Interviewer: What surface of the target does the binder cover?

Designer: A mostly helical patch, rich in charged and polar side chains, on an acetyltransferase (GNAT) domain protein from the Terrabacteria group. The binder is a nanobody. All structures and binding changes here are computed by a model that judges predicted interfaces, and none is measured.

Interviewer: The target sequence is MYSIRLATLQDVATIAHQRRQMFTEMGALERAGIPERVILAWLSTQMEQGAYLGWLAQTGSTVVGGAGLLLYDWLPAPDLSTRRGYICNVYVEPEHRRQGLARRLVQGGLEACQERGISIVSLHASEAGRPVYEGLGFQPSPEMQWRAR

The starting nanobody is QVQLVESGGGLVQAGGSLRLSCAASGRTKDISAVGWFRQAPGKEREIVGAIYWVTEYTYYADSVRGRVTISRDYAQNTVYLQMNSLKPEDTAVYYCAAHTTVNGRPIPGEDAYDYWGQGTQVTVSS

Computed backbone of the complex, before any changes:
């Protein structure tokens, strides 16, 4: 039996751990190597400002997964909304996967966006996560990314 | 794909209380919100309120604010509408309806709901 709850500032270390584990599993060693103190400070600031919302999945009192939602300003959409959401830090501990937790966590983020009148939410989909996101209604976007070398 | 069944309707005296239930089955993972609607004889169907599935944030129409509470039981996939201080004007068929993330339209609108129950009659006598 799993429950989902909103993260608080007391959960910042847990979120940072989940983010490091996520990138380690993806082989993104540069991102996994970012000093923890930098991530903790950034998360604390964003959560205090209401720009980062987090959800945690628990069994009993044990946290087993999480997801984050960044809220940011953007050009007005056709519905006149001026903020967008970005889903990030989606992670479920290996022994708790394939129980629908990632779907529930991301759905919490989508609900929070709808509550706020935010109509556009993006994410970077891993190969493993793609079926989950497509089941929630995410679709590919023509956006392209340039990276400095 | 989502099936919804209302229950708990009936006859109640003005000033009384009633609790309606909406039991969801089928692909309940697709639900992102459940709305309650009502339709009085000769009137258009109108929203009473709604609850989001994961966050449990609630919305209430102004006409019922302060008199109704919507809650859910995650374990039983059931949403409740608690109505207090009932008035004869509350007499209507009450429907529950399910919103999905794929639809994504704003929840006060009837067009945000893809699945509808058959309705349960509430009659408030003076």

Numbering runs sequentially along each chain. How do they meet?

Designer: The binder's CDR1 loop reaches the target's R103 and Q107, CDR2 lies over G108, E111 and E115, and CDR3 meets Q114 and L136. Framework residue Y74 rests on the target's R104. Every change is made to the binder's incumbent, the best design so far.

Interviewer: What do G104->R and R105->K do in CDR3?

Designer: They bring a large predicted loss. Both original residues hydrogen-bond to the target's Q114 through their backbone, and the mutant cannot be placed reliably. Glycine may permit a bend that arginine resists, though the changes aren't separated.

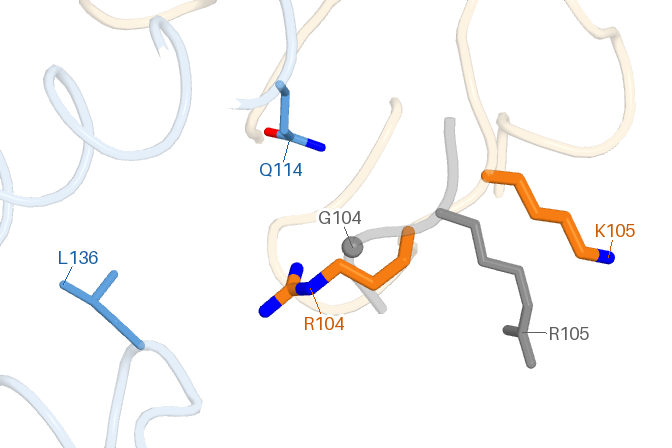
G104->R and R105->K near the target's Q114 and L136, with old side chains gray, new ones orange and target residues blue. Dashes in these pictures mark polar contacts in a single prediction; the text counts only contacts that most of the models share.

Interviewer: And K29->S with S32->M, in CDR1?

Designer: A large predicted gain, making this the incumbent. Position 29 keeps its backbone hydrogen bond to the target's R103. S32 only grazes the helix, whereas methionine packs against L110, E111 and Q114. The binder's Y52 and T55 add hydrogen bonds to Q114 and E115, while T101 leaves L110. Methionine plausibly fills unused space, but removing a positive charge near R103 could also help.

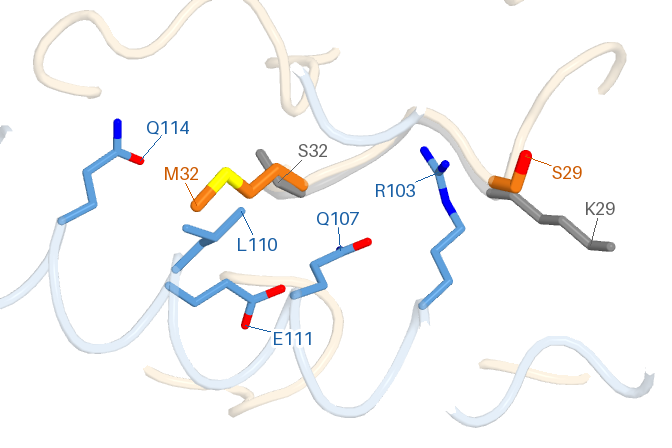
S32->M and K29->S with the target's R103, Q107, L110, E111 and Q114.

Interviewer: What about V54->F and Y57->R in CDR2?

Designer: Predicted affinity is much lower, and no dependable pose emerges. In the incumbent, V54 nestles among the target's I4, Q107, G108 and E111, and Y57 lies against E115. Arginine might suit that glutamate, but a phenyl ring may be too bulky for valine's niche.

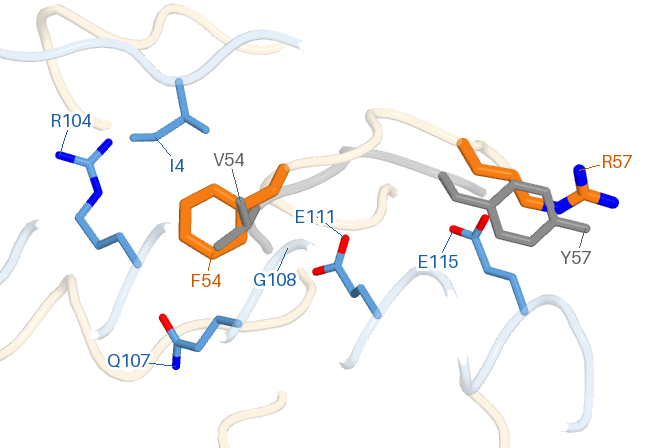
V54->F and Y57->R with the target's I4, Q107, G108, E111 and E115.

Interviewer: How does W53->F in CDR2 fare with G104->E in CDR3?

Designer: The pair is predicted to be very damaging. W53 and G104 use their backbones to bond to the target's E111 and Q114, respectively. The mutant's placement is uncertain, perhaps because these side chains affect the loop shapes that present those bonds.

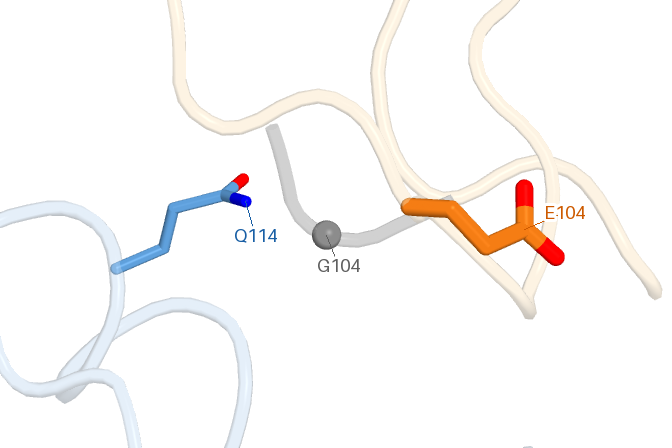
G104->E, overlaid on the earlier design's pose, beside the target's Q114.

Interviewer: What happens with I31->L in CDR1 and Y57->S in CDR2?

Designer: They are predicted to be advantageous, and both enter the incumbent. L31 retains the backbone bond to the target's Q107. S57 replaces ring packing on E115 with a hydrogen bond, a natural role for a hydroxyl beside a carboxylate. The binder's Y52 and T55 give up their E115 contacts, while V54 gains packing on the target's R104. Either change could be responsible.

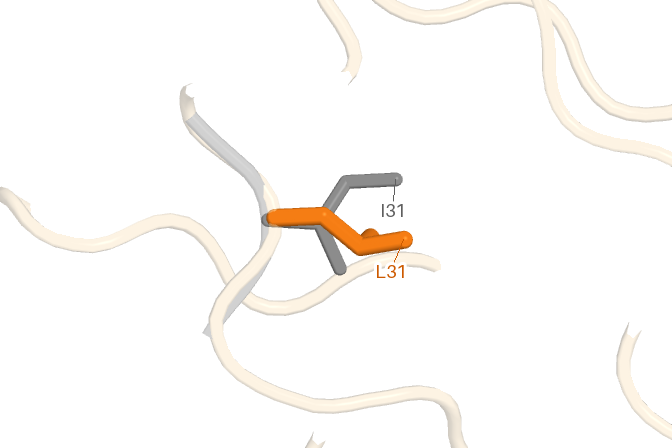
I31->L, with no target residue near enough to be drawn.

Interviewer: And M32->I with T55->A?

Designer: The predicted loss is large, with no trustworthy pose. T55 packs on the target's G108 and E111 and bonds to E111 through both backbone and side chain. Alanine lacks the hydroxyl, and isoleucine may lack methionine's reach toward L110 and Q114.

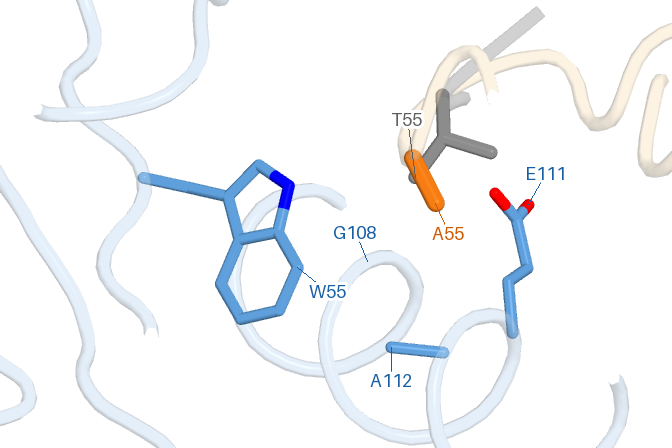
T55->A with the target's W55, G108, E111 and A112.

Interviewer: What comes of D30->W with Y52->K?

Designer: Predicted affinity is far lower. D30 forms a salt bridge with the target's R103, while Y52 packs on E111 and Q114 and bonds to the latter. The mutant removes both the acid and the tyrosine ring, and the model cannot settle on a complex.

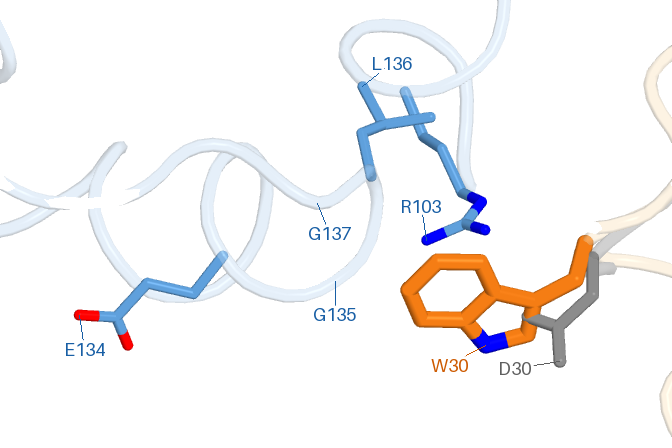
D30->W, overlaid on the earlier design's pose, with the target's R103, E134, G135, L136 and G137.

Interviewer: How about M32->L, with E56->L in CDR2?

Designer: Together they give a large predicted loss. L32 packs on the target's Q107 instead of L110, E111 and Q114, and position 56 loses its faint touch on E111. The binder's T55 picks up the target's W55, but Y52 loses its Q114 bond and Y74 leaves the target's R104. This suggests that greasiness alone is insufficient at 32, where methionine's long, unbranched shape may matter.

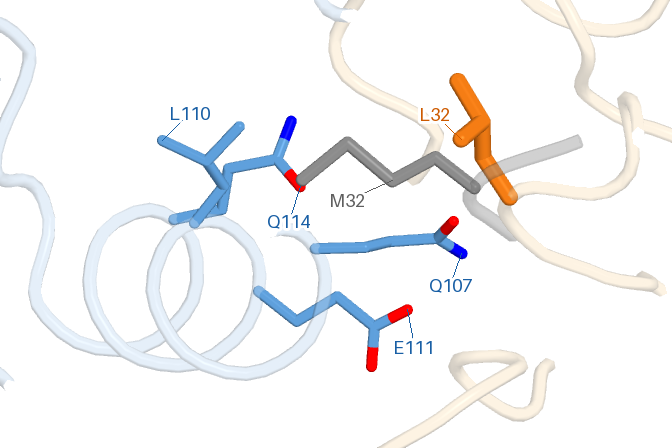
M32->L with the target's Q107, L110, E111 and Q114.

Interviewer: What do S29->T and V54->A do?

Designer: They are predicted to be severely damaging. Alanine offers less surface for valine's niche beside the target's I4 and G108, and threonine adds a branch next to the backbone that bonds to R103. Without a credible pose, the cause stays open.

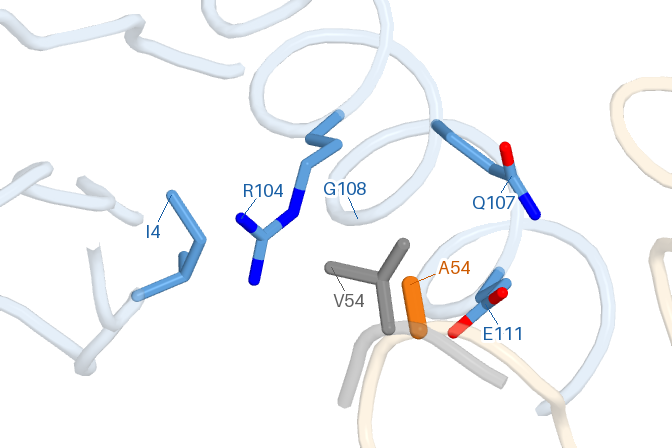
V54->A with the target's I4, R104, Q107, G108 and E111.

Interviewer: And S29->L with V54->I?

Designer: Predicted affinity is much lower, and the placement is unreliable. Isoleucine adds just one carbon, so valine's niche against the target helix may be tight. Equally, leucine could disturb CDR1 near the target's R103.

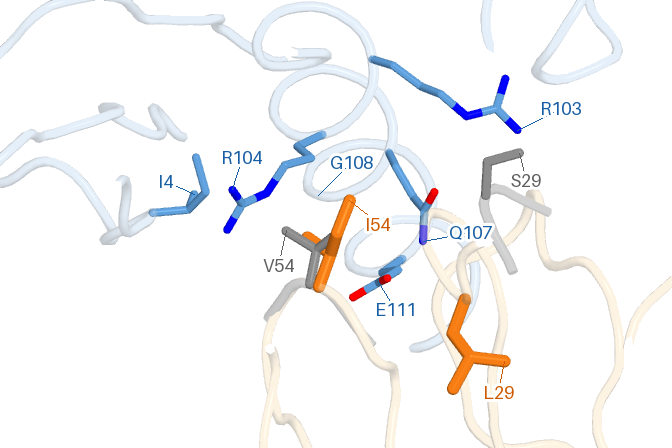
V54->I and S29->L, overlaid on the earlier design's pose, with the target's I4, R103, R104, Q107, G108 and E111.

Interviewer: What about S57->G, with I107->Y in CDR3?

Designer: That is a predicted loss. Glycine gives up the hydrogen bond to the target's E115, and tyrosine makes no lasting contact where isoleucine brushed Q114. CDR1 gains backbone bonds to the target's R104, but Y74 loses its bond there, W53 its bond to E111, and V54 its packing on I4. The binder seems to shift unfavorably.

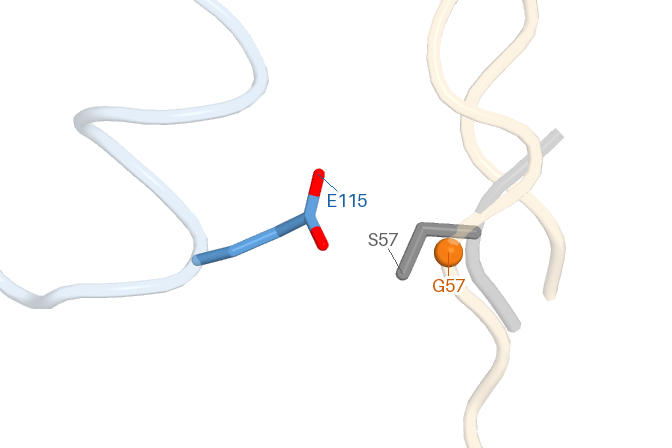
S57->G beside the target's E115.

Interviewer: How do T101->L and V102->W fare in CDR3?

Designer: They produce a predicted gain and join the incumbent. L101 packs on the target's Q107 and L136, as threonine did. W102 lies against L136 and G137, which valine scarcely reached, and a broad ring plausibly suits that leucine and exposed glycine backbone. There are costs: D30 loses its salt bridge to R103, Y52 trades Q114 for E115, and the binder's R72 approaches the like-charged R104 of the target.

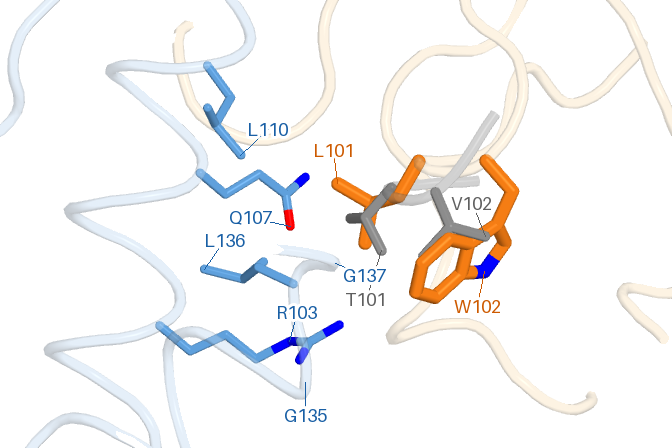
T101->L and V102->W with the target's R103, Q107, L110, G135, L136 and G137.

Interviewer: And W53->H with T55->N?

Designer: The predicted loss is large, and the pose becomes doubtful. Both original residues bond to the target's E111. Asparagine can also hydrogen-bond, but its geometry differs from threonine's, and histidine's smaller ring may support CDR2 less well.

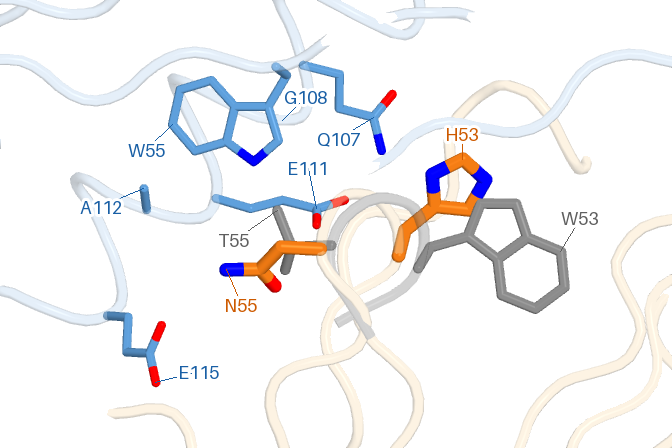
T55->N and W53->H, overlaid on the earlier design's pose, with the target's W55, Q107, G108, E111, A112 and E115.

Interviewer: What follows from L31->R with G104->S?

Designer: Far lower predicted affinity, with no convincing complex. L31 bonds to the target's Q107 through its backbone, and G104 now only skims Q114, so direct contacts explain little. Arginine may be unwelcome near the target's own arginines, or CDR3 may need glycine's flexibility.

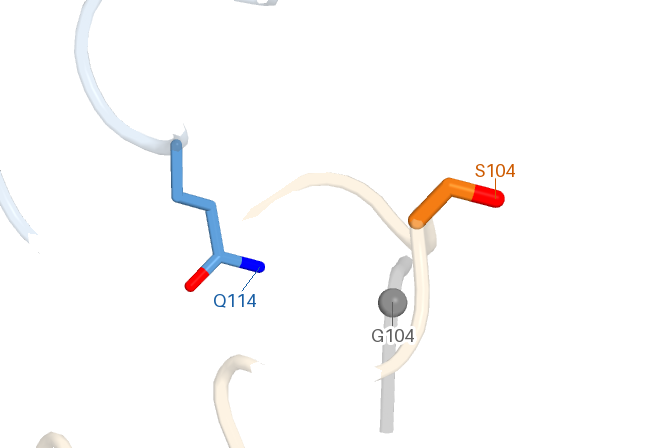
G104->S, overlaid on the earlier design's pose, beside the target's Q114.

Interviewer: How about M32->Q and V54->T?

Designer: These are predicted to be strongly damaging. Q32 keeps the target's E111 but loses L110 and Q114. T54 adds a hydrogen bond to E111, yet of valine's packing it retains only G108, and W53 loses its backbone bond. Both replacements are similar in size to the originals but more polar, which suggests that an extra hydrogen bond cannot repay lost nonpolar packing here.

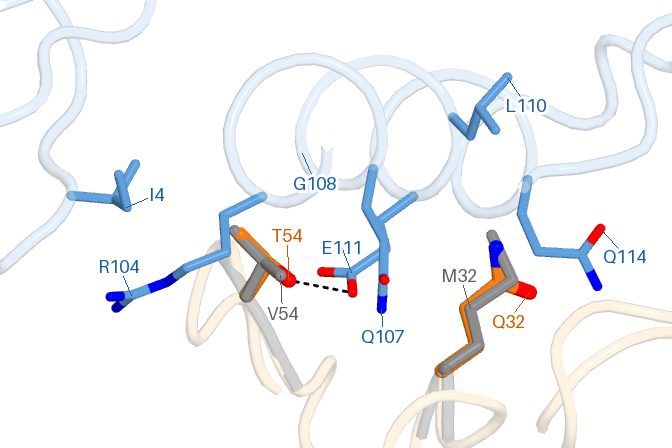
V54->T and M32->Q with the target's I4, R104, Q107, G108, L110, E111 and Q114.

Interviewer: What do H99->R and L101->T do in CDR3?

Designer: Predicted affinity is lower. Arginine keeps histidine's hydrogen bond to the target's Q114 but not its packing, and T101 makes no stable contact. M32 loses its packing too, although D30 regains R103 and W102 reaches L110. Threonine did contact the target in earlier designs, so its detachment probably depends on its new neighbors.

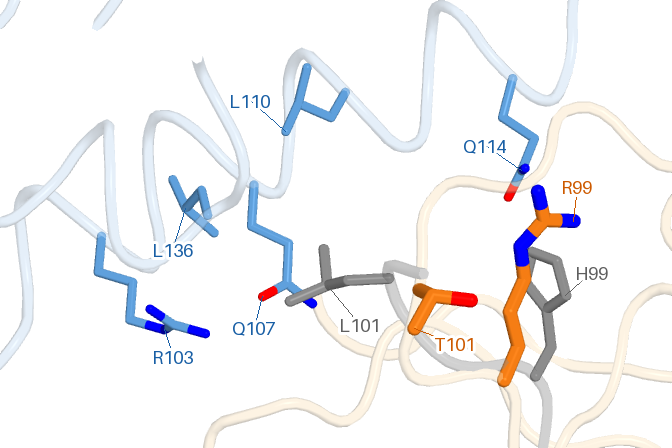
H99->R and L101->T with the target's R103, Q107, L110, Q114 and L136.

Interviewer: And Y52->F with V54->A?

Designer: The result is a predicted loss. F52 keeps the target's E111 and E115 and adds Q114, where H99 stops packing. A54 holds its backbone bond to E111 but packs only on Q107, making the underfilled niche the likelier cause. Unlike the earlier A54 mutant, this one has a pose, so alanine does not necessarily abolish it.

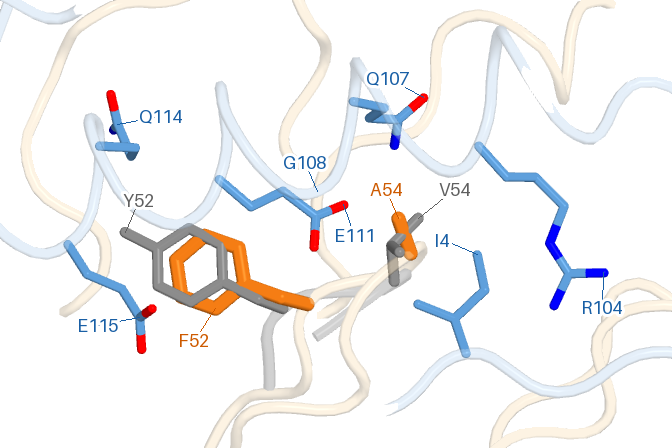
V54->A and Y52->F with the target's I4, R104, Q107, G108, E111, Q114 and E115.

Interviewer: What about Y52->Q with R105->A?

Designer: The pair is predicted to be very damaging. Q52 packs on the target's E111 and bonds to its backbone, but leaves E115. A105 loses the backbone bond to Q114, though the binder's I107 now packs there. The ring may provide coverage that glutamine cannot, and arginine may help position its own backbone.

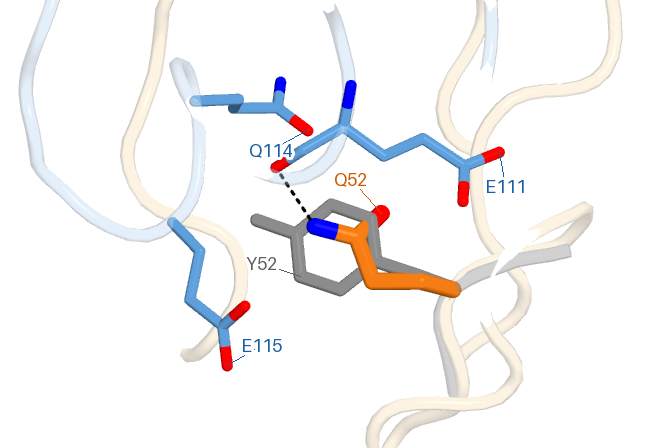
Y52->Q with the target's E111, Q114 and E115.

Interviewer: Which design comes out best overall?

Designer: The one carrying K29->S, I31->L, S32->M, Y57->S, T101->L and V102->W. It shows a large predicted gain over the start, and its modelled interface is confident.

Its sequence is QVQLVESGGGLVQAGGSLRLSCAASGRTSDLMAVGWFRQAPGKEREIVGAIYWVTESTYYADSVRGRVTISRDYAQNTVYLQMNSLKPEDTAVYYCAAHTLWNGRPIPGEDAYDYWGQGTQVTVSS

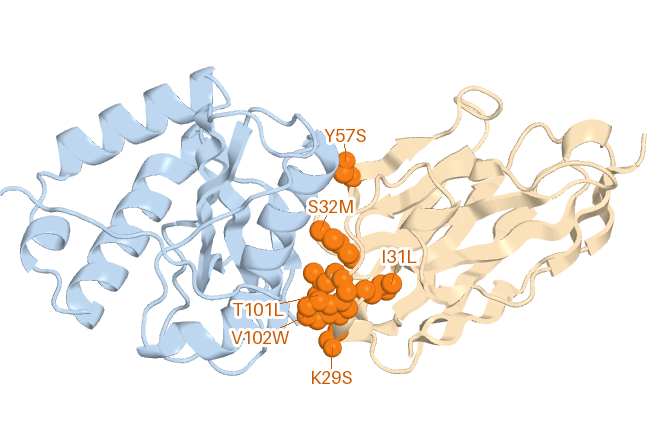
The whole final complex, with the target pale blue, the binder pale orange and side chains that differ from the start as orange spheres.

Interviewer: So what does this target want from a binder?

Designer: The changes come in pairs, so individual preferences are inferences. The predictions favor well-fitted nonpolar side chains against this polar helix: methionine at 32 across the target's L110, E111 and Q114, valine at 54 beside I4 and G108, and an aromatic ring at 52. Leucine at 101 and tryptophan at 102 extend that cover over L136 and G137.

They also favor small hydroxyl side chains at 55 and 57, bonding to the target's E111 and E115, with H99 on Q114 and Y74 on the target's R104. The binder's positions 29, 31, 53 and 105 contribute backbone bonds, so loop shape probably matters there. The predictions argue against branched or polar replacements at 32, resizing or adding polarity at 54, removing the ring at 52, and replacing the binder's W53, T55 or G104.